Student: The target is nitrogen regulatory protein P-II from Pseudomonadota: MYDATKLVIITERTILDGVTALIEQGGATGYTHVDAGGKGSRGKRSASRPGISGVMSNVKIESIVADRKTAEEIITAVATKYFQHYSGIAYVEPVEILRRHKFEV

The starting antibody Fv, numbered sequentially along each chain, is: VH: EVQLVQSGAEVKKPGASVKVSCKASGYTFTTAAYHWVRQAPGQGLEWIGGILGRTGKTFYRRKFQGRVTMTADTSTSTVYMELSSLRSEDTAVYYCARMSLLSLGSFDYWGQGTLVTVSS VL: DVQVTQSPSSLSASVGDRVTITCRSSQSIDGGDPLQTLSWYLHKPGKAPQLLIYEISNRFSGVPDRFSGSGSGTDFTLTISSLQPEDFATYYCQQSYLFTSTFGQGTKVEIK

Structure prediction before any mutation:
Amino acid sequence: MYDATKLVIITERTILDGVTALIEQGGATGYTHVDAGGKGSRGKRSASRPGISGVMSNVKIESIVADRKTAEEIITAVATKYFQHYSGIAYVEPVEILRRHKFEV
Amino acid sequence: EVQLVQSGAEVKKPGASVKVSCKASGYTFTTAAYHWVRQAPGQGLEWIGGILGRTGKTFYRRKFQGRVTMTADTSTSTVYMELSSLRSEDTAVYYCARMSLLSLGSFDYWGQGTLVTVSS
Amino acid sequence: DVQVTQSPSSLSASVGDRVTITCRSSQSIDGGDPLQTLSWYLHKPGKAPQLLIYEISNRFSGVPDRFSGSGSGTDFTLTISSLQPEDFATYYCQQSYLFTSTFGQGTKVEIK
Repeated sequence: MYDATKLVIITERTILDGVTALIEQGGATGYTHVDAGGKGSRGKRSASRPGISGVMSNVKIESIVADRKTAEEIITAVATKYFQHYSGIAYVEPVEILRRHKFEV
Repeated sequence: EVQLVQSGAEVKKPGASVKVSCKASGYTFTTAAYHWVRQAPGQGLEWIGGILGRTGKTFYRRKFQGRVTMTADTSTSTVYMELSSLRSEDTAVYYCARMSLLSLGSFDYWGQGTLVTVSS
Repeated sequence: DVQVTQSPSSLSASVGDRVTITCRSSQSIDGGDPLQTLSWYLHKPGKAPQLLIYEISNRFSGVPDRFSGSGSGTDFTLTISSLQPEDFATYYCQQSYLFTSTFGQGTKVEIK
């Protein structure tokens, strides 16, 4: 087993491709996302786009990277670029993985 | 301090290839993307393409597809652009530029430029 | 596929003048599309380009506050509130979509 860090971002679907671009540039070789429903601390609306929010408008995005510093840089960039105007949360978790070579390019 | 230092000027004949280097320092190389932009005499800036520092994934302007190759060497913190089948209209100053995570879409630091002259 | 067109192509101005440069994009940038952005650069002969404004209106580190960017939709403006001697240069707008970019043709600001 090899130590790694999982980053998790739960946010609005409208920024999905922006978030995954930051993940990819930050050095992740892969990510997954799923549709998500929920309720944020600011309710269900974006500051820059009034209207409905809710089920089907959220995504959960996960990526595993080699070290915590990489994960933190990525989620910091996501929060800096998007979380003033879009609702979302981001966090990291330590994980153990079977295959280290997934981080090698 | 963030620095991008490029290789020196090149003089090439039509049909040859040129490989320009760009060495990065002052930050973690793999957190950035690196882009190449040229300016021919009397012309504006023209984007050529880019490469991700960690993965080496490339994005080329369609005009250059098939003639340009970009590579990254993480062990030396250096990116390269090779342009083949050179023509006189490829005479230009070639710049490398950094795209950081915090300024995605913008080129915050630039190399000093490399003059490539294509002449008979 | 996105095109950006600057106007004017050149202008003459004196130190202290207010200067505005416009950039028009063939596609809307600010309609909730988080994948596109617009930036402004200064370029002097013999030197590397310098980033002035990113994400439409944010000044890059060390850029004087006489430079400002604004705009929405397809129309964007770089303003220099009081032109200084070091501001005589060519200015470029740049549209980007994820990892791809397009530059405007440039606007040369010359001393009158």

Tutor: All the structures and binding effects we discuss are predicted by computation, and none is measured.

Student: What does P to F at light position 34 do?

Tutor: Predicted binding is weaker. The proline rests against target T14 and I15, and the mutant cannot be placed reliably on the target. Perhaps the loop needs proline's rigidity or lacks room for an aromatic ring.

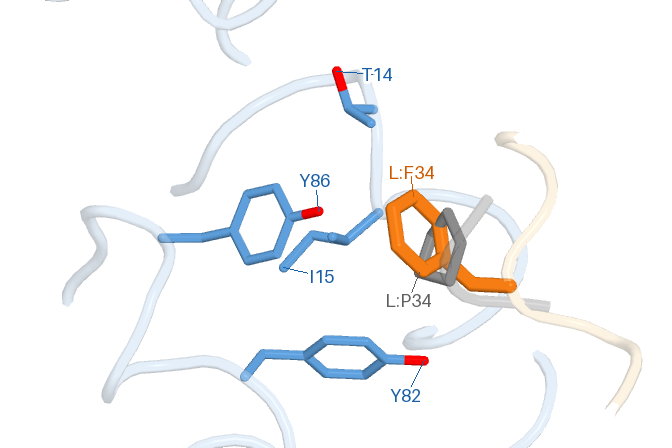
P to F at light position 34 near target T14, I15 and Y82, with the old side chain gray, the new one orange and target residues blue. In every panel, a dashed line is a polar contact in that particular model; only those that persist from model to model count as bonds in the text.

Student: How about T to H at heavy position 31 with K to Y at heavy position 57?

Tutor: This mutant is expected to be a much weaker binder. Heavy T31 only grazes target Q25 and E73, while heavy K57 forms a salt bridge with target E24. The new contacts are uncertain, but tyrosine cannot supply that positive charge. Either replacement could be responsible.

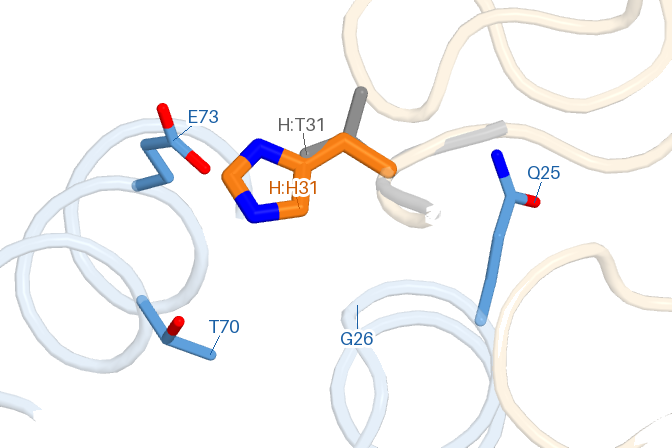
T to H at heavy position 31, laid onto the earlier design's pose, near target Q25, G26, T70 and E73.

Student: And L to Y at heavy position 101 with G to Q at light position 32?

Tutor: The pair is predicted to be very damaging. Heavy L101 nestles against target L22, Q25 and G26, whereas light G32 has no lasting contact. Tyrosine may crowd the leucine's site, though there is no dependable model of the bound mutant to confirm it.

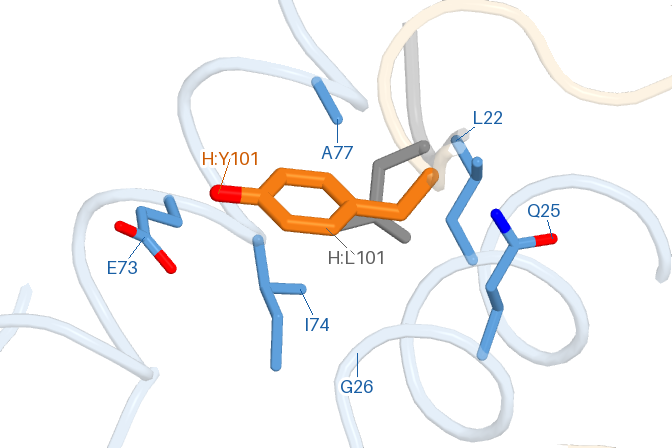
L to Y at heavy position 101, with target L22, Q25, G26 and I74.

Student: What about R to W at heavy position 54 with G to E at light position 32?

Tutor: Predicted binding is far weaker. Heavy R54 lies against target G27, and the mutant's placement is unresolved. Tryptophan may be too bulky, or the light loop may need glycine's flexibility even without a steady target contact.

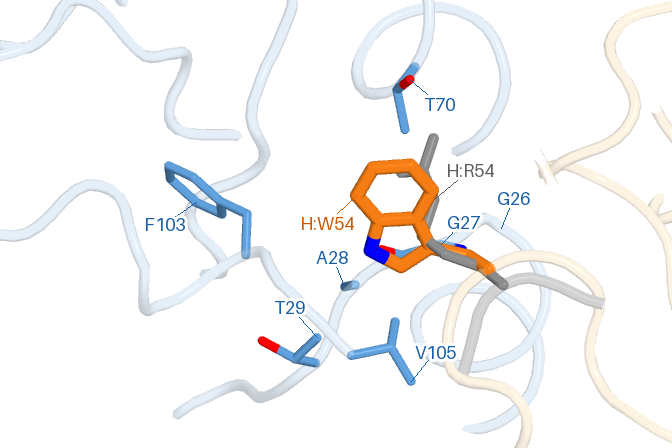
R to W at heavy position 54, with target G27, T29 and F103.

Student: What happens with T to I at heavy position 31 alone?

Tutor: It is predicted to be tolerated, with binding about unchanged. Where threonine only brushes the target, isoleucine packs against target G26 and E73, and its backbone hydrogen-bonds to target Q25. The extra contact brings no clear benefit, so the starting design stays.

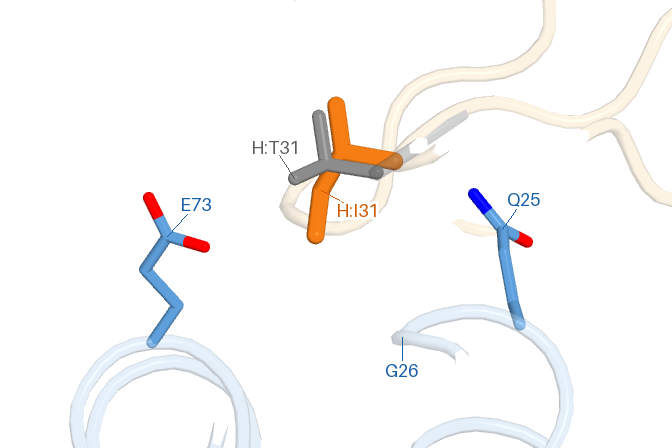
T to I at heavy position 31, with target Q25, G26 and E73.

Student: And A to N at heavy position 32?

Tutor: Predicted binding is much stronger, making this the best design so far. Both side chains merely skim target Q25, so direct contact does not explain the gain. Neighboring heavy T31 now settles against target G26, suggesting that asparagine helps shape the loop.

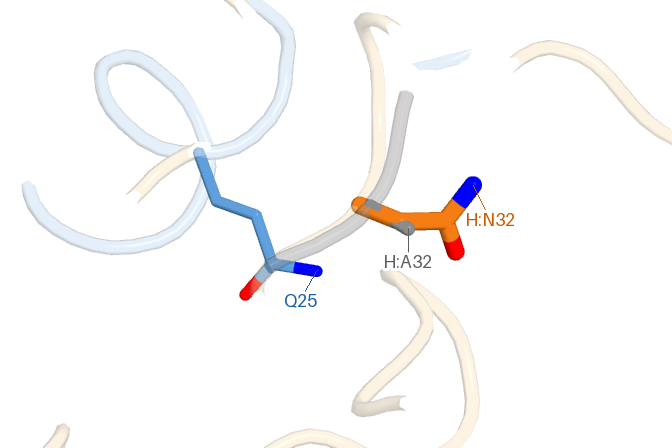
A to N at heavy position 32, beside target Q25.

Student: Building on that, what of T to L at heavy position 30 with L to Q at heavy position 52?

Tutor: This mutant is far inferior by the score. Heavy position 30 stays at the fringe. At heavy position 52, packing against target E24 and Q25 gives way to a hydrogen bond to the Q25 backbone. Heavy K57 also loses its salt bridge, and heavy A33 its contact with target Q25. The new bonds apparently do not compensate.

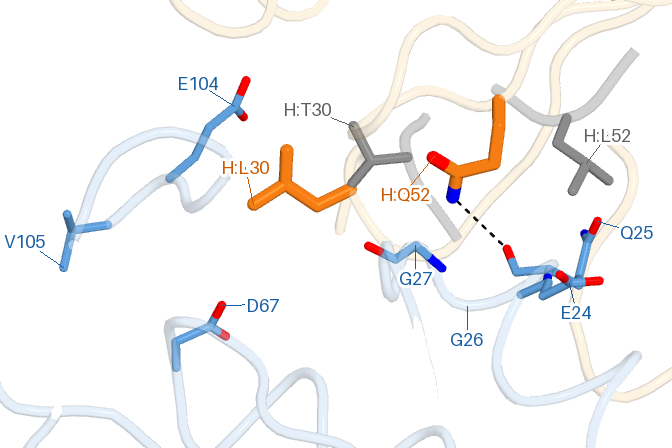
L to Q at heavy position 52 and T to L at heavy position 30, with target E24, Q25, G27 and D67.

Student: What about R to G at heavy position 54 with L to F at heavy position 104?

Tutor: Together they are predicted to be advantageous, and both carry forward. Heavy L104 touches target L22 and K81, while phenylalanine covers target A21, L22 and Q25. Glycine gives up arginine's packing on target G27 and its hydrogen bond to the target F103 backbone, but heavy T55 now meets G27, and heavy T31 hydrogen-bonds to target E73. The broad ring may suit the helix surface, though neither replacement can be credited alone.

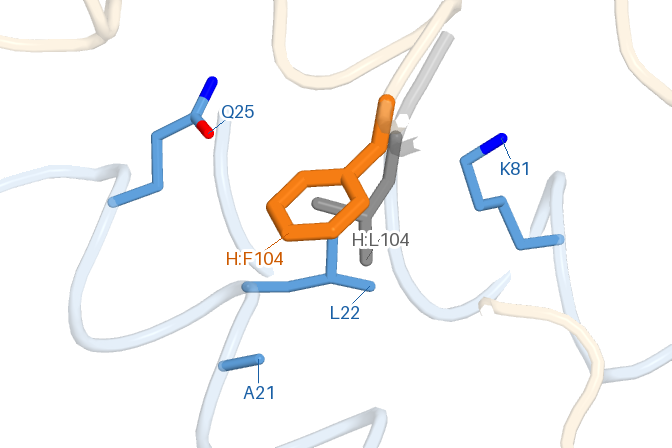
L to F at heavy position 104, with target A21, L22, Q25 and K81.

Student: How does M to L at heavy position 99 fare?

Tutor: It is expected to give a much weaker binder. Leucine keeps the backbone hydrogen bond to target Q25 and adds packing there, but heavy A33 and F104 both lose their hold on that residue. Its branched shape may displace neighbors that flexible methionine accommodates.

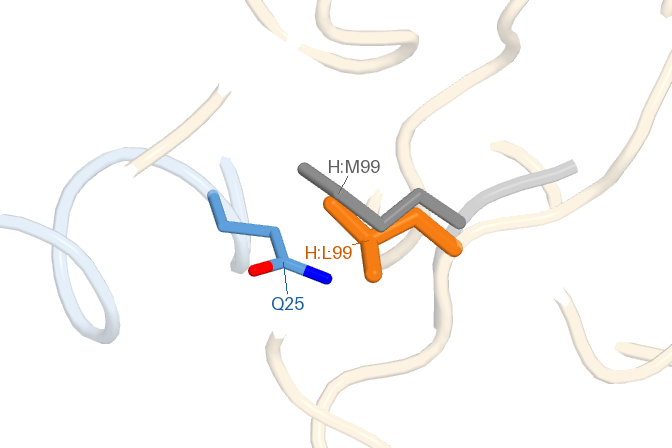
M to L at heavy position 99, beside target Q25.

Student: And E to Q at light position 55 with L to K at light position 98?

Tutor: Predicted binding is stronger, and this becomes the best design so far. Light L98 hardly reaches target D17 and A21, whereas lysine lies along A21 and forms a salt bridge with target E24. Light position 55 loses its salt bridge to target K81, while heavy T28 gains hydrogen bonds to target K69 and E73. The new charge pair may outweigh the old, but the two replacements are not separated.

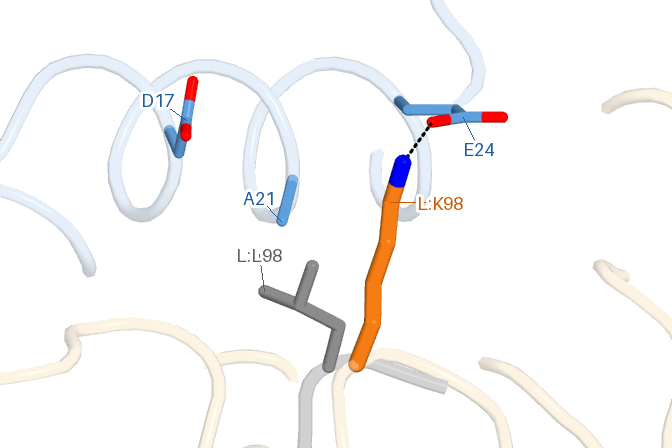
L to K at light position 98, with target D17, A21 and E24.

Student: What do L to N at heavy position 52 and S to T at heavy position 100 do?

Tutor: They are predicted to be highly damaging. Asparagine trades leucine's packing on target E24 and Q25 for hydrogen bonds to their backbone, while heavy position 100 still only grazes Q25. This echoes the glutamine mutant and suggests that heavy position 52 prefers a nonpolar side chain, although both mutants carry a second replacement.

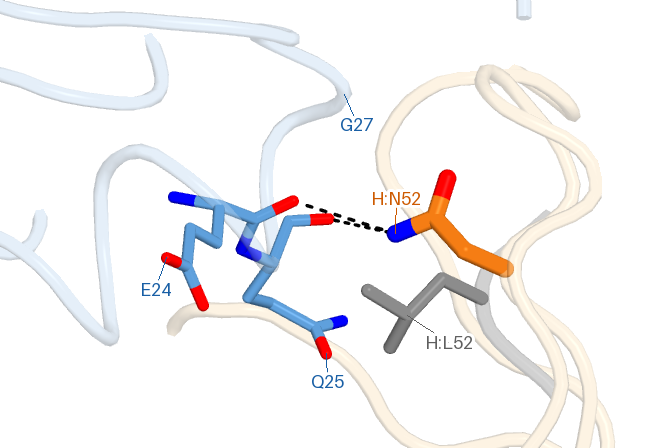
L to N at heavy position 52, with target E24, Q25 and G27.

Student: How about T to Y at heavy position 31?

Tutor: The mutant is inferior by the score. Threonine by now packs against target G26, T70 and E73 and hydrogen-bonds to E73. Tyrosine keeps the backbone bond to target Q25 but loses the G26 contact and the E73 bond, and heavy T28 loses its hydrogen bonds too. The ring probably unsettles the loop.

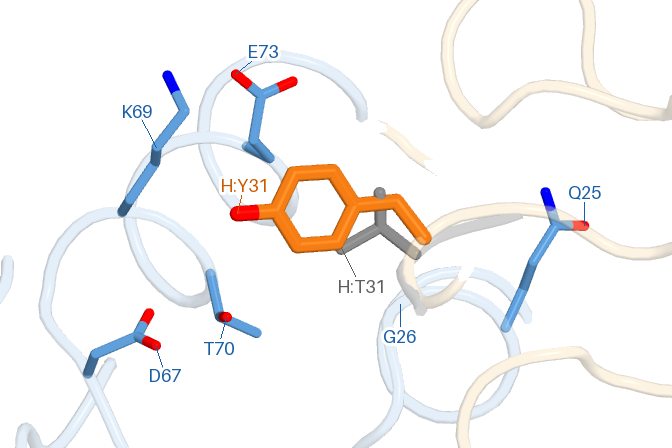
T to Y at heavy position 31, with target Q25, K69, T70 and E73.

Student: And G to P at heavy position 54 with L to I at heavy position 102?

Tutor: Predicted binding is weaker. Proline sits more closely on target G27 than glycine does, and heavy position 102 shifts from target A77 and T80 to T76 and A77. Heavy T28 and T31 lose contacts with target E73. A stiffer loop or altered branching might tilt the antibody.

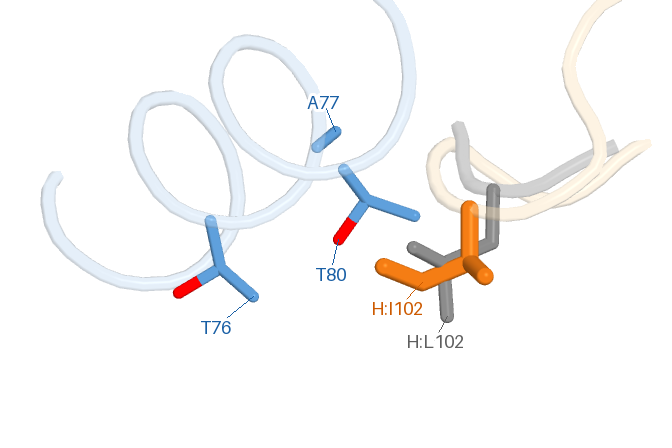
L to I at heavy position 102, with target T76, A77 and T80.

Student: What does T to S at heavy position 31 do?

Tutor: A weaker binder is expected. Serine keeps the contact with target G26 and the hydrogen bond to target E73, but loses packing on T70 and E73 and the backbone bond to Q25. Light K98 also loses its salt bridge. With isoleucine tolerated earlier, this suggests that a compact, branched shape matters here.

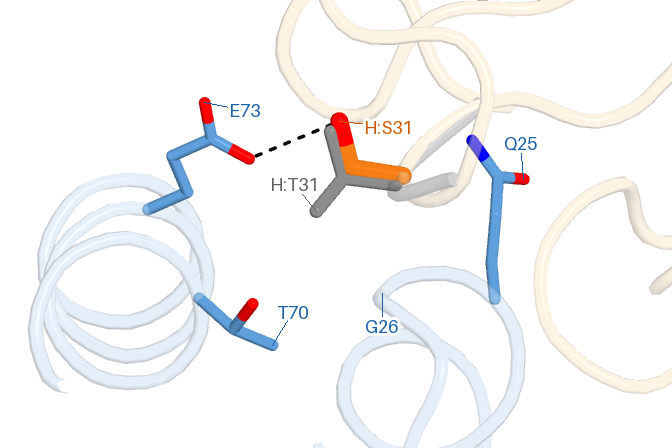
T to S at heavy position 31, with target Q25, G26, T70 and E73.

Student: What about L to V at heavy position 101 with L to N at light position 35?

Tutor: Predicted binding is far weaker. Heavy L101 spans target L22, Q25, G26, E73 and I74, while valine reaches only Q25 and A77. Light position 35 swaps packing on target D17 for a hydrogen bond to its backbone. Valine may be too short to fill the space between the helices, though either replacement could contribute.

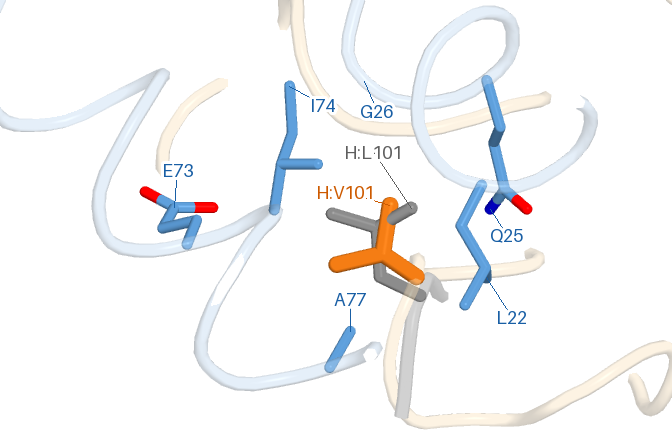
L to V at heavy position 101, with target L22, Q25, I74 and A77.

Student: Which design ranks highest overall?

Tutor: The one carrying heavy N32, G54 and F104 with light Q55 and K98. Its interface is confidently modelled, and it is expected to be a much stronger binder than the start: VH: EVQLVQSGAEVKKPGASVKVSCKASGYTFTTNAYHWVRQAPGQGLEWIGGILGGTGKTFYRRKFQGRVTMTADTSTSTVYMELSSLRSEDTAVYYCARMSLLSFGSFDYWGQGTLVTVSS VL: DVQVTQSPSSLSASVGDRVTITCRSSQSIDGGDPLQTLSWYLHKPGKAPQLLIYQISNRFSGVPDRFSGSGSGTDFTLTISSLQPEDFATYYCQQSYKFTSTFGQGTKVEIK

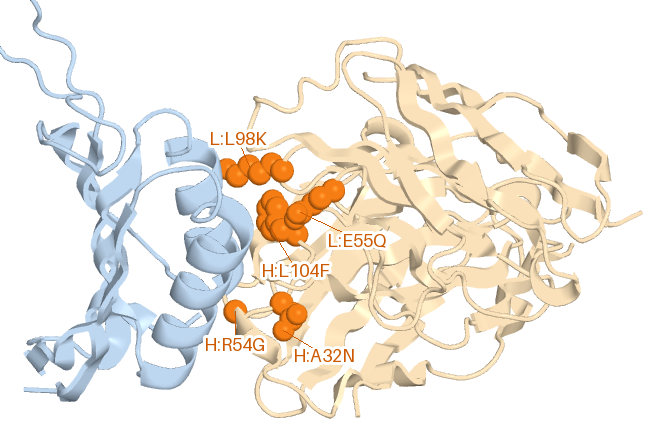
The whole final complex, with the target pale blue, the binder pale orange and side chains that differ from the start as orange spheres.

Student: So what does this target want from a binder?

Tutor: The predictions favor surrounding target Q25 with nonpolar side chains from heavy A33, L52, L101 and F104 and light F99, plus backbone hydrogen bonds from heavy T31 and M99. Heavy L101 and L102 extend the packing onto the neighboring helix, where heavy T28 and T31 offer hydroxyls to target E73. Lysines at heavy position 57 and light position 98 complement target E24, and asparagine is favored at heavy position 32 despite little contact.

They disfavor leucine at heavy position 99 and serine or tyrosine at heavy position 31. Judging from paired replacements only, they also argue against polar residues at heavy position 52, resizing heavy L101 and replacing light G32. Light position 34 fares better as proline than as phenylalanine.